# Editing an antibody against a Pseudomonas phage tail protein

The target is a Pseudomonas phage tail protein, possibly just one domain of it: METFNGKPLPSELRRLARKSIGDCASVMVLAAEALENGTAPEFKGRPLVGALQSLSTRNMGDAKAAMQVAAGSLSGELKVPSAKAQ

The starting binder is an antibody Fv: VH: QVQLVQSGAEVKKPGASVKVSCRASGYADTKLPVSWVRQAPGQGLEWMGWILPVAAFADYSQKLQGRVTMTTDTSTNTVYMELRTLQSDDTAVYYCARYDDNPDRYDDGDGFGVWGQGTTVTVSS VL: DVVMTQSPLSLPVTLGQPASISCRSSQSLEKIDGVNILNWFQQGPGQSPRRLIYKASNRASGVPDRFSGSGSGTDFTLKISRVEAEDVGVYYCMQDLQAPVTFGGGTKVEIK

Folding the sequences together gives this model.
Amino acid sequence: METFNGKPLPSELRRLARKSIGDCASVMVLAAEALENGTAPEFKGRPLVGALQSLSTRNMGDAKAAMQVAAGSLSGELKVPSAKAQ
Amino acid sequence: QVQLVQSGAEVKKPGASVKVSCRASGYADTKLPVSWVRQAPGQGLEWMGWILPVAAFADYSQKLQGRVTMTTDTSTNTVYMELRTLQSDDTAVYYCARYDDNPDRYDDGDGFGVWGQGTTVTVSS
Amino acid sequence: DVVMTQSPLSLPVTLGQPASISCRSSQSLEKIDGVNILNWFQQGPGQSPRRLIYKASNRASGVPDRFSGSGSGTDFTLKISRVEAEDVGVYYCMQDLQAPVTFGGGTKVEIK
């Protein structure tokens, strides 16, 4: 299980979502679920990883860092159908 | 654009509970949060909390923690707000509100663009 | 919590004249990218709030160009260049930079 500040990343994403509002709160909750369930939904018609990356650039501190770590973790968990062949 | 339609007015006695519904007409993205805001007669607006329907994940203002529960039924595009242990100062108009559904950009502080019509809850002895 | 303070509380205006409403926050509403997370709403009698301005200065869709917002950091202003009869009501500033979302106390605009 990926961690953040020495705690499980999904629980930290939810803690940070409670301090947030709007799309940042949504994507952090969705990322926590995706990390636990292995399925990453789209957000506003785009991959969740991309939404986390984009929204992280508009934030700072722990929220920025947690979204970046979540995006990286979810990218590493996705299978690339034609890895290296593309 | 989505419209939010709320349940009708309620009259309650102190100590009772009220459950207000907010249904999205048309397409509503369940991955976007819905907030509840209340307004006592002649007073300002007070944010109560929010729910993310797809995850049934909610958080509440500290003032109302323990008395409020927000739930969802995504099959009917409906969110609910239940306020328990009603007091006379809970008399208010209760609104659901959400950000616009903007597929071209993220809403990170754009204010609530969509509001329900309001539900009047009167608490009187 | 971010405290939002509006002034004046009541604003009687003459039709066709300008109006100006102030909002001050207890802490900066500016994000690291320089965007200020401050919104303005109008509530007519018996109506739901309607968003006028978001992110300090952006006019919401369908809002007439006589409405404008300005300011940064902790000090913000909503201006109506020429008040019309339909502009009566209560105006609220609101921050949604962080939870809890907080509103100013409101400014009642009336035609005198």

Heavy-chain residues carry the prefix H:, light-chain residues L:, and target residues none. Numbering is sequential along each chain. All structures and binding outcomes here are computed rather than measured.

The site spans helical residues from R14 to E33 and from G50 to R58, along with loops around I21, F43 and M60. It mixes nonpolar patches with charged side chains, many of them basic. Each mutant is built on the running best and compared with it.

## H:Y106S + L:V101F

H:Y106, in CDR-H3, lies against D23, F43, A51, S54 and L55, while L:V101, in CDR-L3, touches I21. The pair of edits is predicted to diminish binding greatly, and the model finds no reliable way to dock the mutant. Serine gives up a broad aromatic surface and phenylalanine may crowd I21, but either could be responsible.

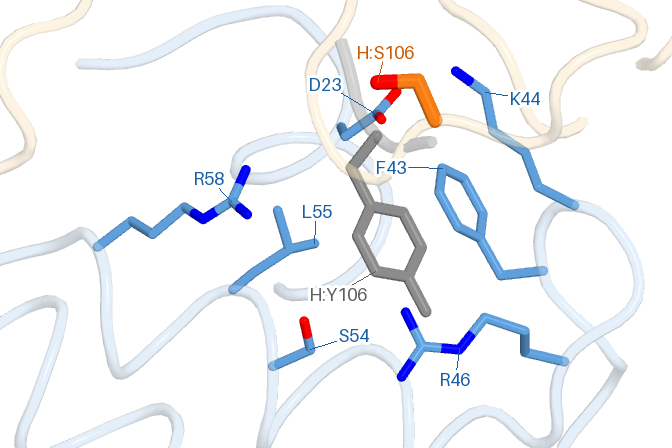
H:Y106S near target residues including D23, F43 and L55, with the old side chain gray, the new one orange and the target blue. These views use one predicted model apiece and draw its polar contacts as dashes; the text follows the consensus of the predictions, so the two can differ.

## H:L52T + H:A58W

In CDR-H2, H:L52 rests on S26 and V29, and the backbone of H:A58 hydrogen-bonds to R18. This mutant is far less likely to bind, by the model, and its placement is too uncertain to reveal contacts. Threonine may fit the helix poorly, or the bulky tryptophan may displace the loop.

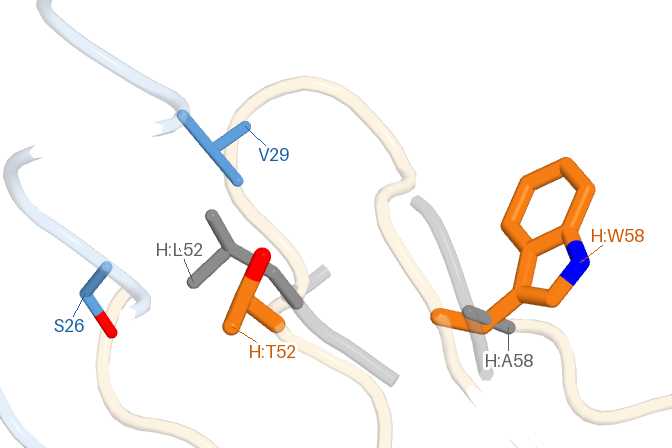
H:L52T + H:A58W with target residues S26 and V29.

## H:Y99P + H:D107S

Within CDR-H3, H:Y99 covers I21 and G22. H:D107 forms a salt bridge with K44 and hydrogen-bonds through its backbone to D23, despite their like charges. Changing both is predicted to weaken binding, and no dependable complex emerges. Proline could distort the loop, and serine cannot keep the salt bridge.

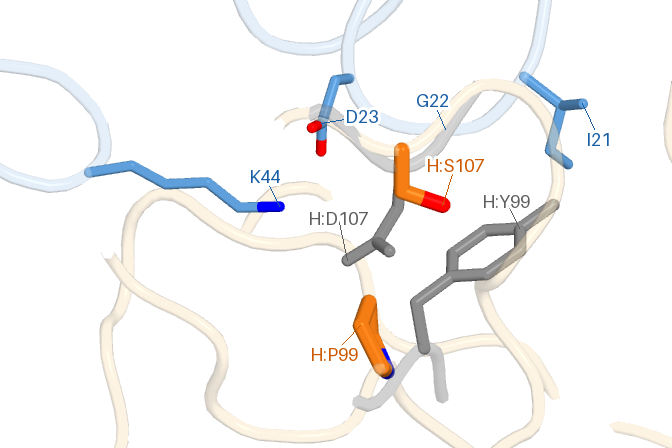
H:Y99P + H:D107S with I21, G22, D23 and K44.

## H:V54Y

H:V54, in CDR-H2, only grazes L30. Tyrosine leaves predicted binding about the same, so the starting design remains the running best. The ring reaches L30 and P41, and H:K31 gains a hydrogen bond to the E42 backbone. Extra contact evidently need not bring a gain.

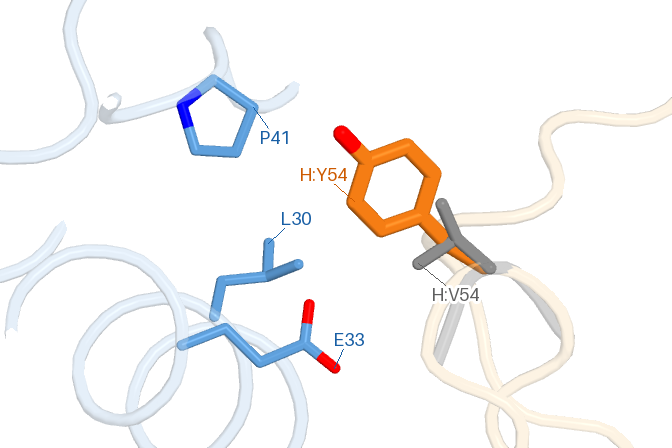
H:V54Y with L30, E33 and P41.

## H:P33E

H:P33, in CDR-H1, sits against G22. Glutamate is predicted to boost binding, and the edit is carried forward. It keeps that contact and adds a hydrogen bond to the G22 backbone. H:L52 now reaches L30, although H:K31 loses its hold on S26, L30 and F43. Glycine leaves the backbone accessible, which probably suits a side chain able to accept hydrogen bonds.

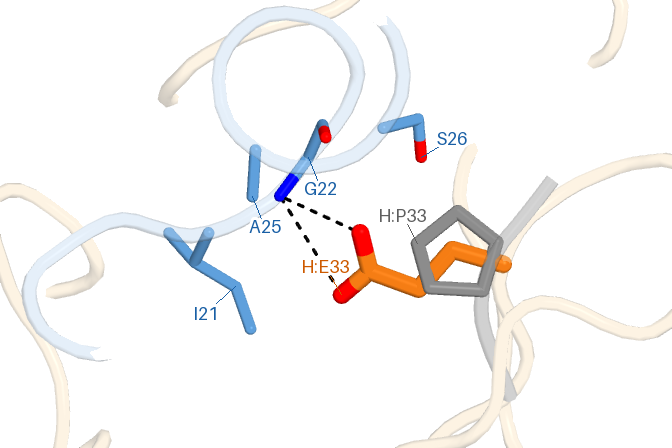
H:P33E with I21, G22, A25 and S26.

## H:K31T + H:P103Y

By now H:K31, in CDR-H1, has no consistent partner, while H:P103, in CDR-H3, makes a backbone hydrogen bond to R46. The double mutant is more likely to bind, by the model, and becomes the running best. H:T31 meets F43, and H:Y103 lies against K44. The new packing may help, as may removing a lysine near a basic loop, but the edits cannot be credited separately.

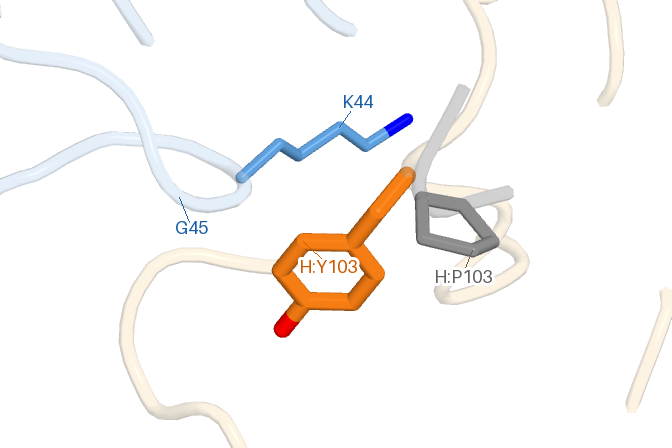
H:P103Y with K44 and G45.

## L:K55Q + L:L97Y

L:K55, in CDR-L2, makes no lasting target contact, and L:L97, in CDR-L3, brushes I21. Predicted binding is essentially unchanged, and neither edit is kept. L:Q55 just reaches R58, L:Y97 finds no stable partner, and L:K31 slips off R58. Both edited positions appear peripheral.

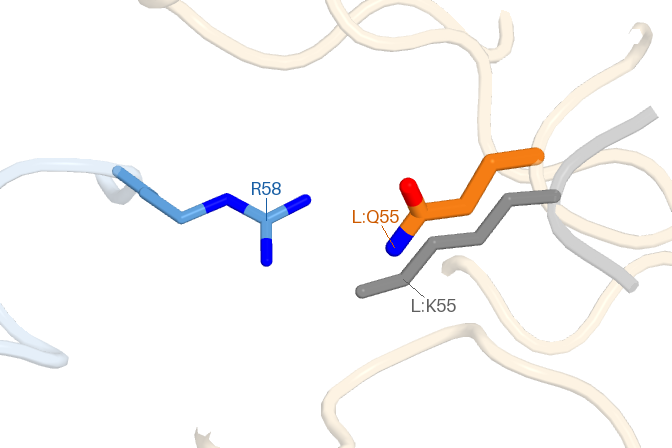
L:K55Q with R58.

## H:D59V + H:D108S

H:D59, in CDR-H2, lies against R18, and H:D108, in CDR-H3, forms a salt bridge with R58. Replacing both aspartates is predicted to strengthen binding, giving a new running best.

H:V59 keeps the R18 contact, while H:S108 merely skims D23. Elsewhere, H:E33 gains a hydrogen bond to the S26 backbone, H:W50 gains one to the S20 backbone, and H:F112 meets I21. Better seating around this stretch may outweigh the lost salt bridge, though which edit brings it about is unknown.

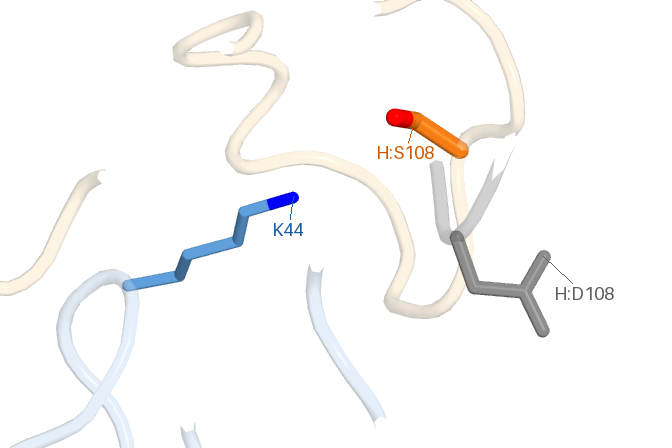
H:D108S with K44, the old binder laid onto the new pose.

## H:F57E

The ring of H:F57, in CDR-H2, spans R14, R18 and V29. With glutamate, the mutant is much less likely to bind, by the model. H:E57 still touches R14 and V29 and even forms a salt bridge with R14, but it loses R18 and approaches the target's E33. That repulsion and the missing ring probably outweigh the new charge pair.

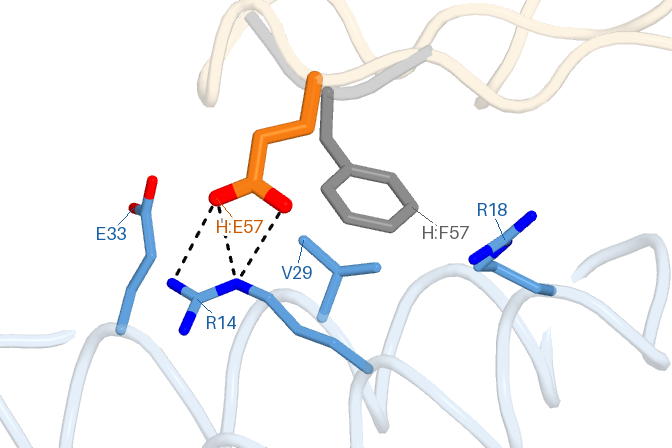
H:F57E with R14, R18, V29 and E33.

## H:N102A + H:Y103F

In CDR-H3, H:N102 hydrogen-bonds to K44 through its backbone, and H:Y103 rests on the same lysine. The edits make little difference to predicted binding and are not retained. Alanine preserves the backbone bond. H:F103 spreads across F43, K44, R46, A51, S54 and L55, but H:Y106 loses F43 and K44, suggesting that the rings trade surface with each other.

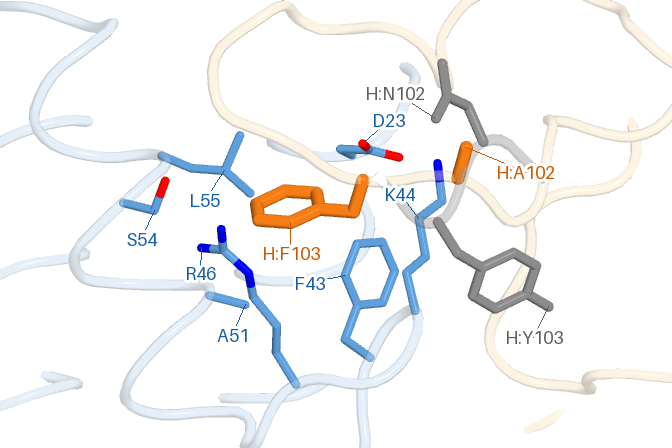
H:N102A + H:Y103F with nearby residues including F43, K44, R46 and L55.

## H:R105P + H:S108A

Also in CDR-H3, H:R105 sits near the like-charged R58, and H:S108 lightly touches D23. This combination is predicted to diminish binding. H:P105 contacts F43, K44 and R46, while H:A108 grazes D23, L55 and R58. However, H:N102 loses its bond to K44, and H:Y106 leaves F43 and K44. A reshaped loop may cost more than relieving the repulsion gains.

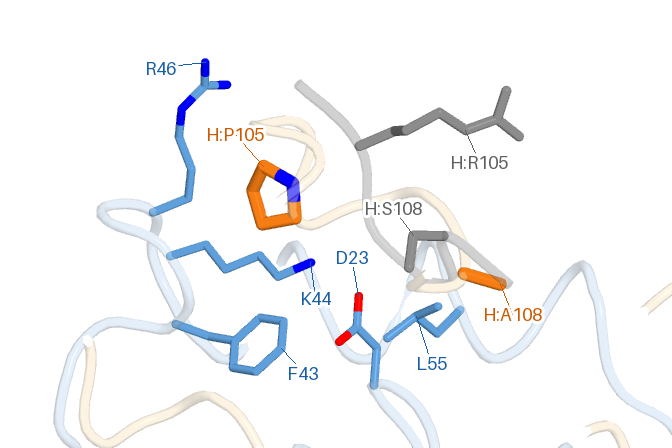
H:R105P + H:S108A with D23, F43, K44, R46 and L55, the old binder laid onto the new pose.

## H:F57H

Here histidine replaces the phenylalanine lying across R14, R18 and V29. The edit is predicted to weaken binding. H:H57 keeps R14 and V29 but, like glutamate, loses R18, and both H:N102 and H:Y106 let go of K44. A smaller, more polar ring seems unable to cover the whole patch.

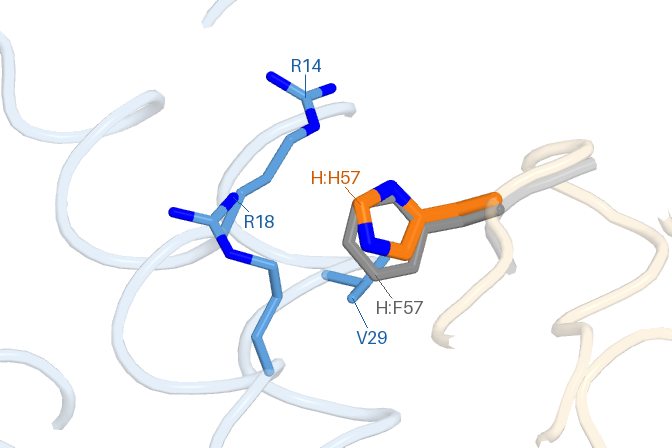
H:F57H with R14, R18 and V29.

## H:L52I

In the running best, H:L52 touches S26, V29 and L30. Its isomer makes the design less likely to bind, by the model. H:I52 misses L30, H:E33 loses its hydrogen bonds to S26, and H:W50 leaves I21. New contacts from H:T31, H:L32 and L:D96 apparently do not compensate. Isoleucine, like the earlier threonine, branches next to the backbone, a shape that may fit this helix poorly.

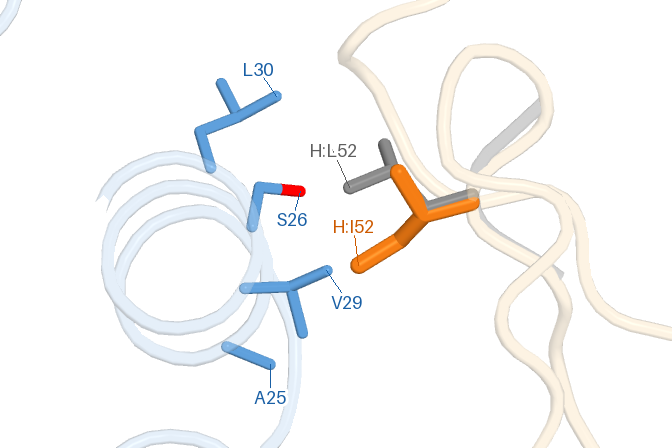
H:L52I with A25, S26, V29 and L30.

## H:Y99E + L:I32S

H:Y99 still covers I21 and G22, and L:I32, in CDR-L1, leans on R58 and M60. Together these edits are predicted to boost binding, and both join the running best.

H:E99 forms a salt bridge with K44, although it lies near the acidic D23 and H:N102 loses its K44 bond. L:S32 keeps M60 and hydrogen-bonds to the backbones of T57 and N59, plausibly because a small hydroxyl suits the exposed end of a helix. Either edit could supply the gain. Tyrosine at H:99 is evidently dispensable here, so its loss alone may not explain the earlier proline mutant.

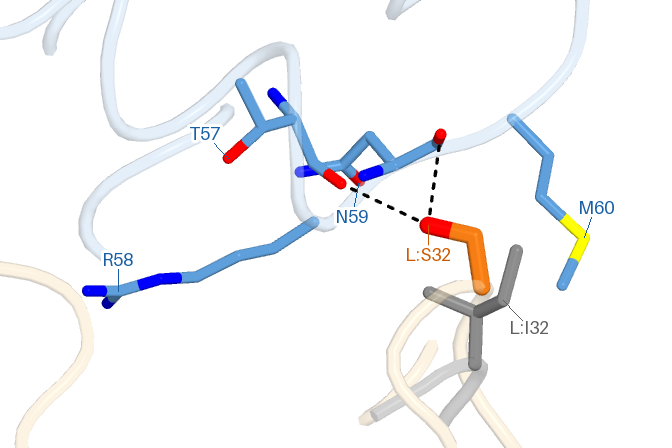
L:I32S with T57, R58, N59 and M60.

## L:A99H

L:A99, in CDR-L3, nestles against K19 and S20 and makes a backbone-to-backbone hydrogen bond with K19. Histidine is predicted to diminish binding. It still touches K19 and bonds to the R18 backbone, but the K19 bond and S20 contact disappear, as does the bond from L:S32 to T57. The larger side chain probably prevents the backbones from approaching closely.

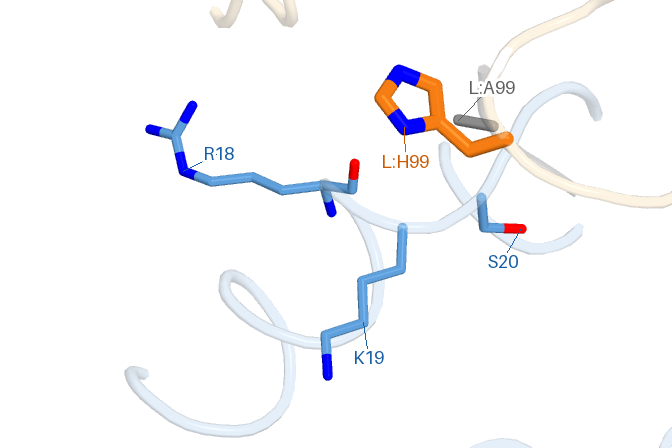
L:A99H with R18, K19 and S20.

## H:F57H on the H:Y99E + L:I32S background

H:F57 still spans R14, R18 and V29 when histidine is tried again. This time the edit is predicted to weaken binding sharply. The R18 contact again disappears, along with the bonds from H:A58 to R18 and from H:E33 to the S26 backbone, and H:Y106 leaves F43. R18 is thus lost in every replacement of H:F57, suggesting that covering it is central to the ring's role.

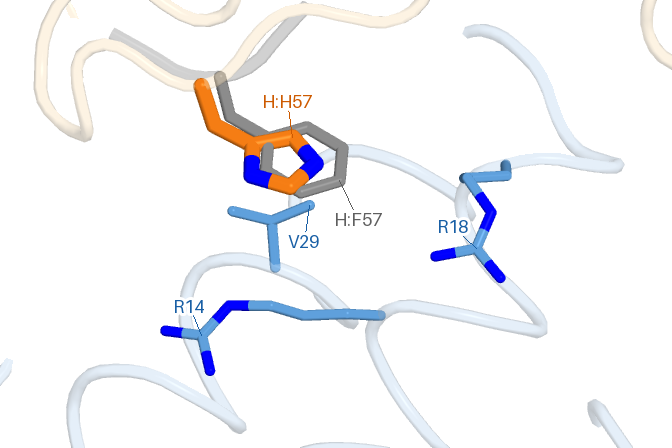
H:F57H with R14, R18 and V29.

## The final design

The best design overall carries H:K31T + H:P33E + H:D59V + H:Y99E + H:P103Y + H:D108S + L:I32S. It is far more likely to bind than the starting antibody, by the model, and its interface is predicted with confidence.

Its sequence is: VH: QVQLVQSGAEVKKPGASVKVSCRASGYADTTLEVSWVRQAPGQGLEWMGWILPVAAFAVYSQKLQGRVTMTTDTSTNTVYMELRTLQSDDTAVYYCAREDDNYDRYDSGDGFGVWGQGTTVTVSS VL: DVVMTQSPLSLPVTLGQPASISCRSSQSLEKSDGVNILNWFQQGPGQSPRRLIYKASNRASGVPDRFSGSGSGTDFTLKISRVEAEDVGVYYCMQDLQAPVTFGGGTKVEIK

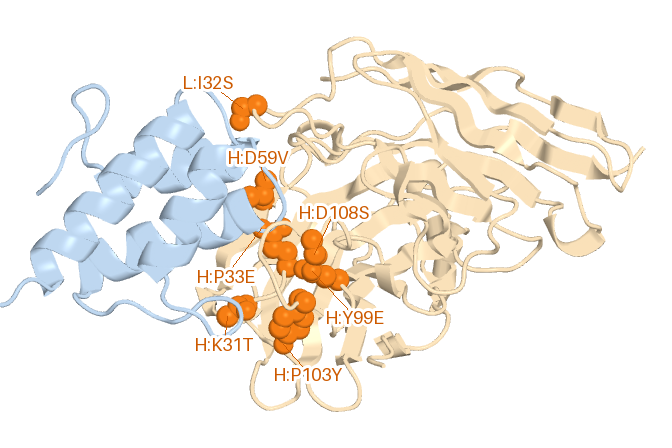
The final complex, with the target pale blue, the binder pale orange and side chains that differ from the start shown as orange spheres.

## What this target wants from a binder

Along the helix bearing R18 and V29, the predictions favor well-fitted nonpolar side chains: phenylalanine at H:57 and leucine at H:52. H:W50, H:F112 and L:V101 surround I21, and a small residue at L:99 permits backbone pairing with K19. They also favor hydrogen bonds to the target's backbone, most clearly from glutamate at H:33 to G22 and S26.

Other preferences rest on paired edits and are less certain. They include tyrosine at H:106 over F43, A51, S54 and L55, an aromatic ring at H:103 and glutamate at H:99 beside K44, and serine at L:32 beside T57 and N59. Threonine at H:31, valine at H:59 and serine at H:108 belong in the same category.

The predictions argue against polar replacements at H:57, branching next to the backbone at H:52, bulk at L:99 and, tentatively, new prolines in CDR-H3. Although the site is rich in basic residues, an acid helps only in the right place, and a new salt bridge or extra contact is a poor trade if it disturbs the existing fit.